User: A tyrosine sits on a helix of my target, the poly-beta-hydroxybutyrate-responsive repressor from Veillonellaceae. How does this nanobody meet it?
Target: MNKTQQHRHLPAFILLQLAQHSAHGGALYNALIQDIPDFQCDTAAIYRTLKQLEKEDAVIFSWDTSHAGPARKIYSITPIGYKQLAFWKSDMEQRSKRLHYFLNTYETLKLDKTEL
Starting binder: QVQLVETGGGLVQAGGSLRLSCAASGRTDLIFVMAWFRQAPGTEREFVALITYPGNTNYADSVKGRFVISRDNDKNMAYLQMNSLKSEDTAIYYCGAEYGYRRPVTPRSIGYDYWGQGTQVTVSS

Co-folded model of the target and the binder:
Amino acid sequence: MNKTQQHRHLPAFILLQLAQHSAHGGALYNALIQDIPDFQCDTAAIYRTLKQLEKEDAVIFSWDTSHAGPARKIYSITPIGYKQLAFWKSDMEQRSKRLHYFLNTYETLKLDKTEL
Amino acid sequence: QVQLVETGGGLVQAGGSLRLSCAASGRTDLIFVMAWFRQAPGTEREFVALITYPGNTNYADSVKGRFVISRDNDKNMAYLQMNSLKSEDTAIYYCGAEYGYRRPVTPRSIGYDYWGQGTQVTVSS
Repeated sequence: MNKTQQHRHLPAFILLQLAQHSAHGGALYNALIQDIPDFQCDTAAIYRTLKQLEKEDAVIFSWDTSHAGPARKIYSITPIGYKQLAFWKSDMEQRSKRLHYFLNTYETLKLDKTEL
Repeated sequence: QVQLVETGGGLVQAGGSLRLSCAASGRTDLIFVMAWFRQAPGTEREFVALITYPGNTNYADSVKGRFVISRDNDKNMAYLQMNSLKSEDTAIYYCGAEYGYRRPVTPRSIGYDYWGQGTQVTVSS
């Protein structure tokens, strides 16, 4: 999956992570890079996406000052974000069906003309 | 920006049942967690049960198996069905609400943004 396609689905995976627990932006980046095979995104894309989700009330943040260093924004999913996540689930189901069709059809091809 | 109103408290004999309701108004579209806490005189407010927007629940050990929390997201209501009531269940019961899904969903009162005024539950012997 190229970088542009991964950025298209970035809101879905951010919301999926936040539906499990709240997190700061650095933790989100680390989780996405570690958990999704060949996932490519930069921190700027994550923060731009978080800003858009916040504008939509899909996420909110609070300041965490419970540790040494500068305060960090801790992001949390809202019911609005959870509804968006449900839409993404449906979208992912349809994409999975299309990918399954492609892979199955590919496996039925005979690339050696002597077998046709 | 959220108001919570509890109803359904009252006097009930031990072994009996009671159902509490919590009505939310205002920016209810941001309320991810609704919870019940209780406080007896001379004690700290103690966690009873919580429910998240998708329906995940957590209960205090003292009420597990006897109390059931539920939620109606369309009506912005939370309910606490209390069965097999004991005298130690006597307390003021408070509805609490938390914006967003914070990590981890806390059983302590410190994490809740909004509270109702409470409803008295009295369990007689």

Reply: That tyrosine, Y82, lies against the binder's F32, Y53 and P54, numbering sequentially along each chain. The binder's CDR1 and CDR2 loops cover this helix, while CDR3 reaches the target's strand residues I60 and I77 and the stretch from A19 to S22. All structures and binding effects here are computed, not measured.

User: With that as the template, is binding preserved, improved or reduced following D29→L?

Reply: Greatly reduced, in the prediction. D29 in CDR1 rests against the target's I80. Leucine might seem a natural partner for isoleucine, but the mutant cannot be placed reliably, so its contacts offer no explanation.

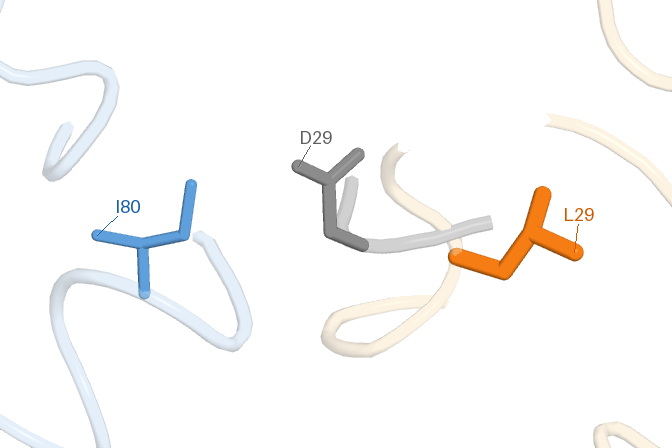
D29→L is overlaid on the template's pose, with the old side chain gray, the new one orange and the target's I80 blue. In every panel, a dashed line is a polar contact in that particular model; the text goes by what most predictions agree on, which may be fewer bonds.

User: Would you expect L30→G with Y99→G to loosen the binder's hold?

Reply: Yes, the predicted hold loosens sharply. L30 in CDR1 leans on the target's T78, and Y99 in CDR3 on its I60. With glycines, no dependable pose emerges. Lost packing and floppier loops are plausible causes, though neither swap is isolated.

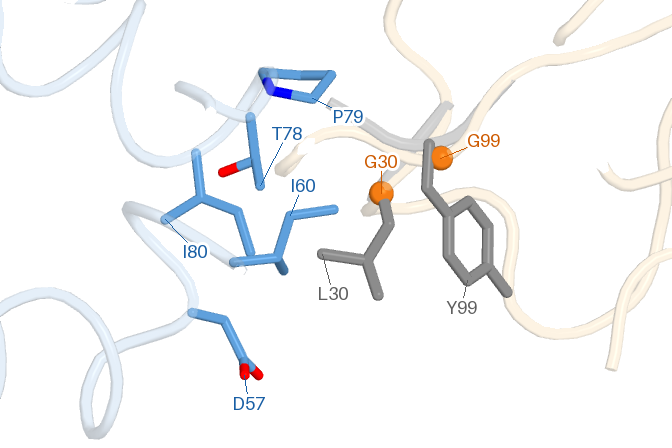
L30→G and Y99→G are overlaid on the template's pose near target residues I60 and T78.

User: Does the binder bind better with Y101→N?

Reply: No, predicted binding is about the same, and the template keeps tyrosine. Y101 in CDR3 lies against the target's A19, Q20 and H21. Asparagine trades that packing for a hydrogen bond to A19's backbone, which may compensate. Both keep a backbone-to-backbone hydrogen bond with the target's I77.

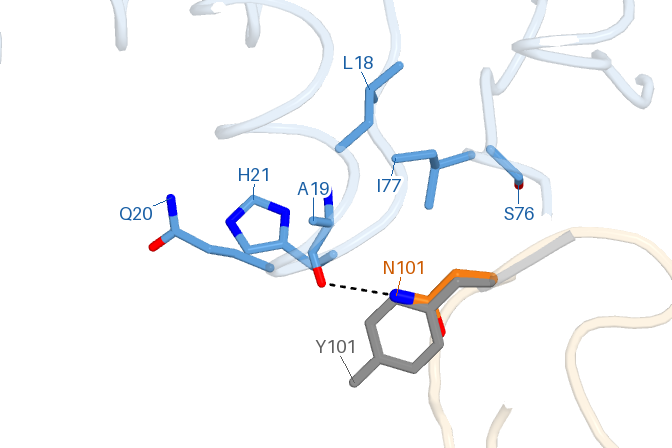
Y101→N is shown with target residues A19, Q20, H21 and I77.

User: Does Y99→R improve complementarity at the interface?

Reply: Yes, modelled binding improves, and this mutant becomes the template. Arginine rests on the target's I60, as tyrosine does. Its long carbon stem can suit a hydrophobic neighbour, but the unchanged contact doesn't explain the gain.

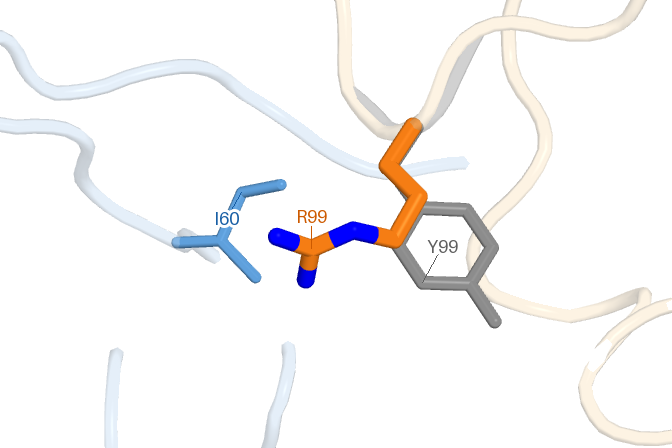
Y99→R is shown beside the target's I60.

User: Should I expect D29→P with G100→K to boost binding?

Reply: No, expect a steep decline. In the template, D29 meets the target's I80, while G100 in CDR3 skims its I60, S76, I77 and T78. The mutant has no trustworthy placement. Lysine may crowd that close approach, or proline may distort CDR1.

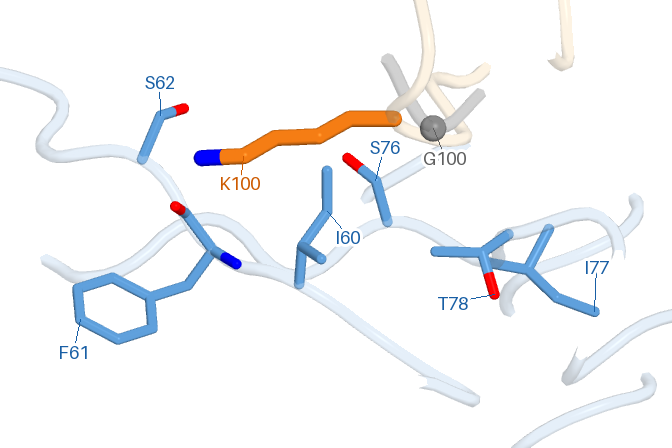
G100→K is overlaid on the template's pose near target residues I60, S76, I77 and T78.

User: Does P54→R preserve, improve or reduce binding?

Reply: It reduces predicted binding severely. P54 in CDR2 sits against the target's Y82, and with arginine the binder's position becomes uncertain. Proline's compact ring probably both fits the aromatic surface and steadies the loop.

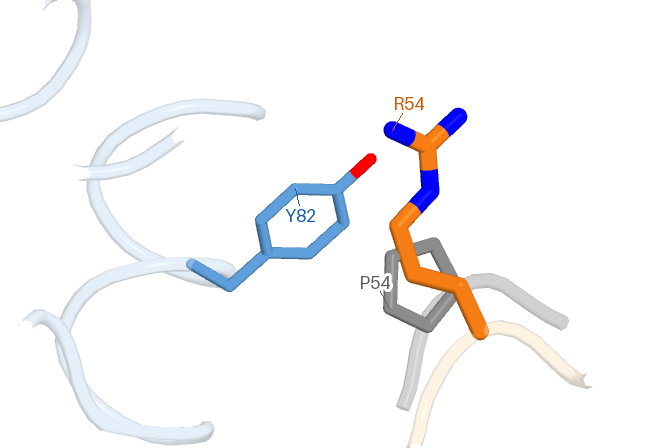
P54→R is shown beside the target's Y82.

User: Would R102→P loosen the hold?

Reply: Yes, the computed hold is far weaker. The backbone of R102 in CDR3 hydrogen-bonds to the target's S22, whereas proline only grazes S22 and S76. Proline lacks a backbone NH and restricts backbone angles, so it may force an unsuitable loop shape.

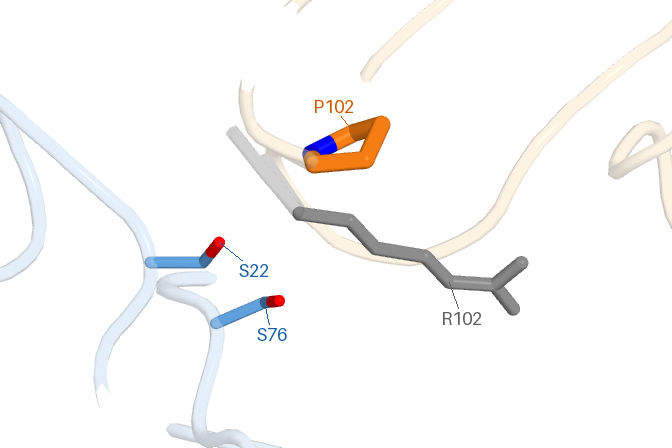
R102→P is shown with target residues S22 and S76.

User: Does the binder do better with R102→S and R103→T?

Reply: Yes, it is predicted to bind better, and both swaps join Y99→R in the template. R103 only brushes the target's H21 and S22 in the preceding template. T103 nestles against H21 and hydrogen-bonds with S22 through side-chain and backbone groups on both partners. The binder's Y101 also gains packing against the target's I77.

S102 loses its backbone bond to S22 just as proline does, so that bond seems replaceable. Threonine's short reach and hydroxyl plausibly suit this polar target loop, but the credit belongs to the pair.

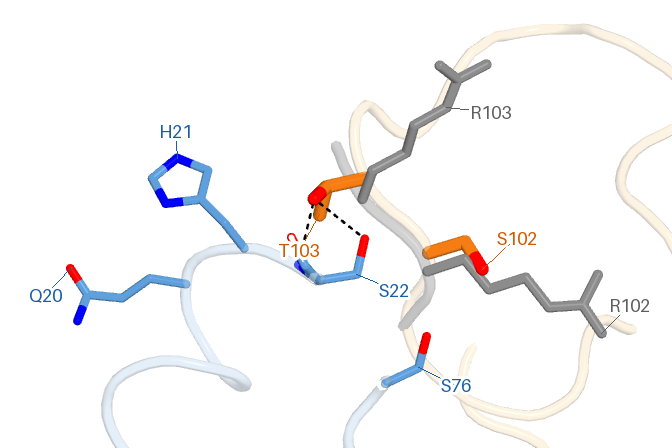
R102→S and R103→T are shown with target residues H21, S22 and S76.

User: Do L30→M and Y101→V improve the fit?

Reply: No, predicted binding worsens greatly. M30 keeps the contacts L30 now has with the target's D57 and T78. V101 gives up tyrosine's packing against the target's A19 and I77 and the backbone bond to I77, scarcely reaching S76 and I77. That points toward valine, without clearing methionine.

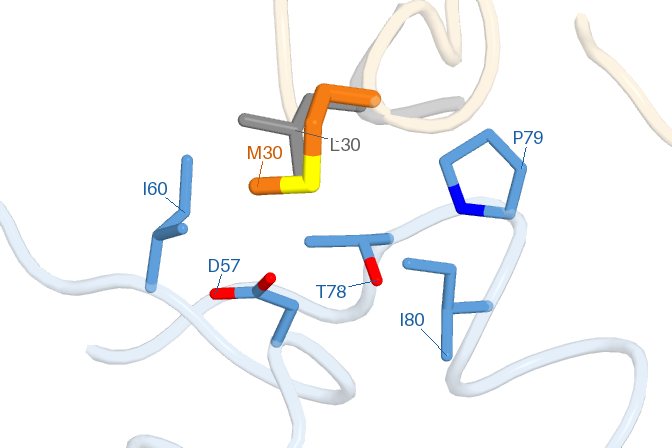
L30→M is shown with target residues D57 and T78.

User: Should I expect a boost from Y53→T?

Reply: No, expect a large drop. Y53 in CDR2 covers the target's P79 and Y82, and the threonine mutant finds no convincing pose. Threonine is probably too small to replace a broad aromatic surface against those rings.

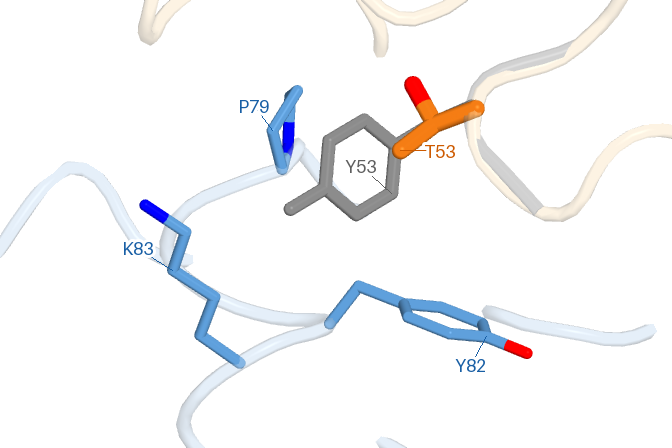
Y53→T is overlaid on the template's pose near target residues P79, Y82 and K83.

User: Is binding preserved, improved or reduced after L30→Y with F32→I?

Reply: Heavily reduced, by prediction. L30 touches the target's D57 and T78, while F32, also in CDR1, fits against its I77, T78, P79 and Y82. The mutant's contacts are too uncertain to read. Extra bulk at 30 or the missing ring at 32 could be responsible.

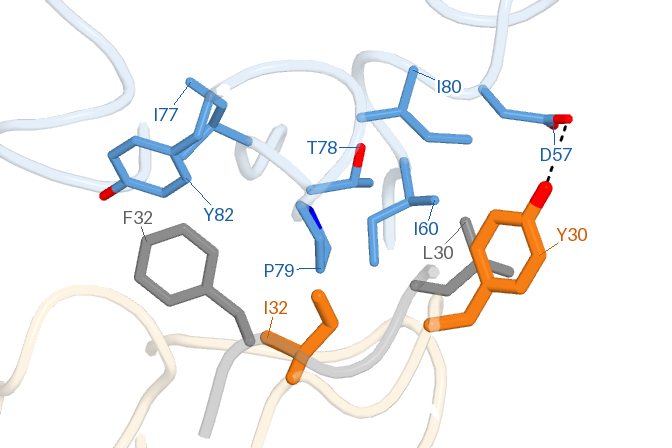
L30→Y and F32→I are shown with target residues D57, I77, T78, P79 and Y82.

User: Would you expect L30→I with R99→P to loosen the hold?

Reply: Yes, the modelled hold is much looser, with no reliable bound arrangement. Isoleucine branches nearer the backbone than leucine and may fit the target's D57 and T78 poorly. Proline may bend CDR3 or forfeit arginine's contact with the target's I60. Their effects can't be separated.

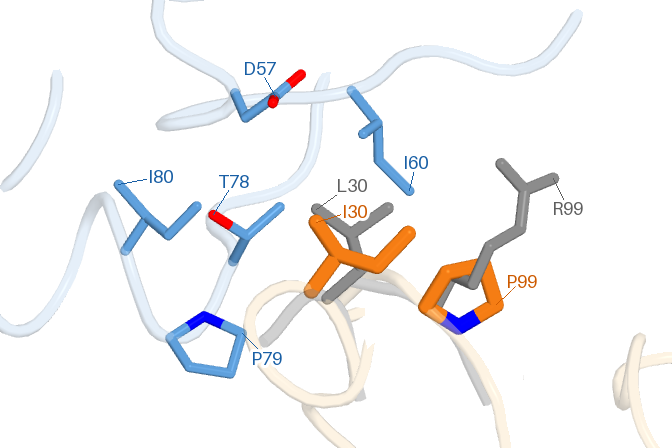
L30→I and R99→P are shown with target residues D57, I60 and T78.

User: Is binding better with F32→M?

Reply: No, it is predicted to be far worse. Methionine reaches the same target residues, I77, T78, P79 and Y82, so the partners alone don't explain it. A flat, rigid ring may fill this space better than a flexible chain.

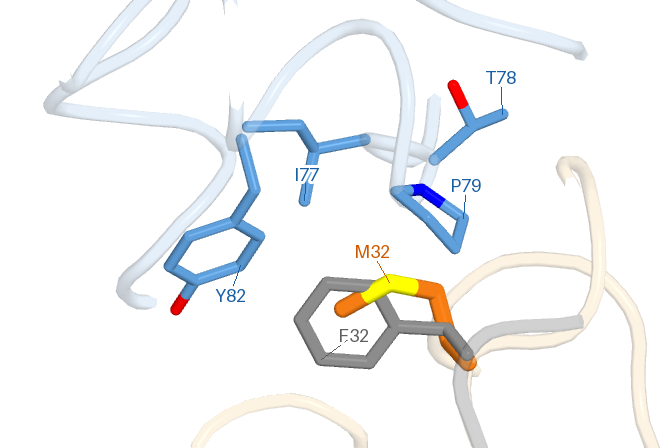
F32→M is shown with target residues I77, T78, P79 and Y82.

User: Do D29→S and Y53→M improve complementarity?

Reply: No, computed binding falls sharply. The template sets D29 against the target's I80 and Y53 against its P79 and Y82, but the mutant's placement is unresolved. A need for the ring at 53 would fit the threonine result, though serine may contribute too.

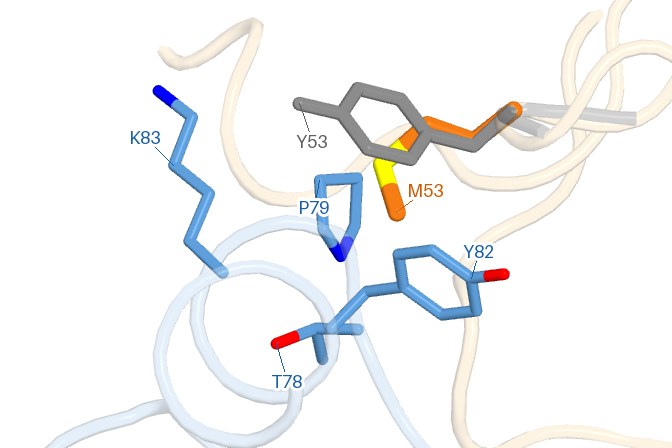
Y53→M is overlaid on the template's pose near target residues P79 and Y82.

User: Should I expect Y101→M with T103→I to boost binding?

Reply: No, expect a major decline. M101 keeps the backbone bond to the target's I77, adds one to S76, and packs against A19 and Q20 instead of A19 and I77. I103 lies against the target's H21 and S22 and keeps its own backbone bond to S22, but loses threonine's side-chain hydrogen bonds. The missing hydroxyl is a plausible cause, although methionine may share the blame.

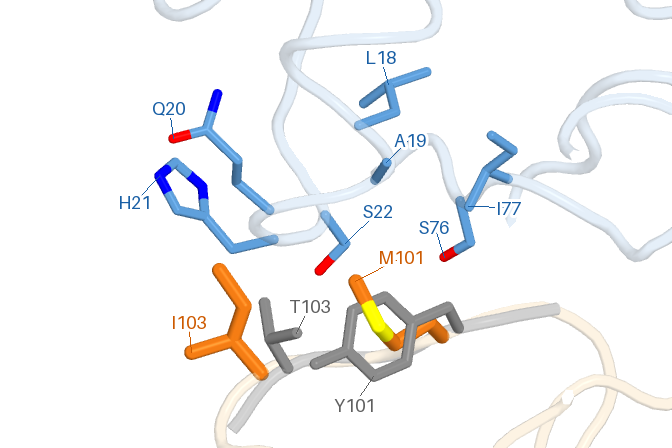
Y101→M and T103→I are shown with target residues A19, Q20, H21, S22, S76 and I77.

User: Which design comes out best, and what does this target want?

Reply: The template carrying Y99→R, R102→S and R103→T is best, with a confidently modelled interface and far better predicted binding than the start.
Final binder: QVQLVETGGGLVQAGGSLRLSCAASGRTDLIFVMAWFRQAPGTEREFVALITYPGNTNYADSVKGRFVISRDNDKNMAYLQMNSLKSEDTAIYYCGAERGYSTPVTPRSIGYDYWGQGTQVTVSS

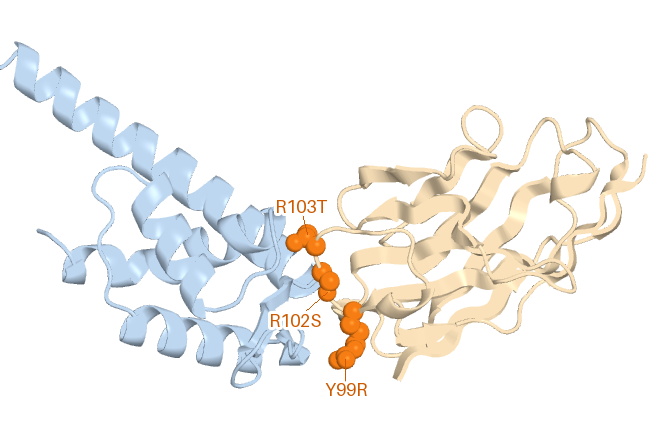
The final complex is shown with the target pale blue, the binder pale orange and the changed side chains as orange spheres.

Around the target's P79 and Y82, the predictions favor rings: the binder's F32, Y53 and P54 each suffer badly from a lone swap. They also favor D29 over leucine beside the target's I80. Keeping the binder's L30 is prudent, though it only changes in paired swaps, and its R27, salt-bridged to the target's D57, is untested.

In CDR3, they favor arginine over tyrosine at 99, against the target's I60, and tyrosine or asparagine at 101, with the backbone bonded to the target's I77. Beside the target's H21 and S22, they favor the small, polar pair S102 and T103.

Avoid proline at binder position 102, and be wary of other new prolines, new glycines or bulk at 100, all of which appear only in paired swaps with much weaker predicted binding.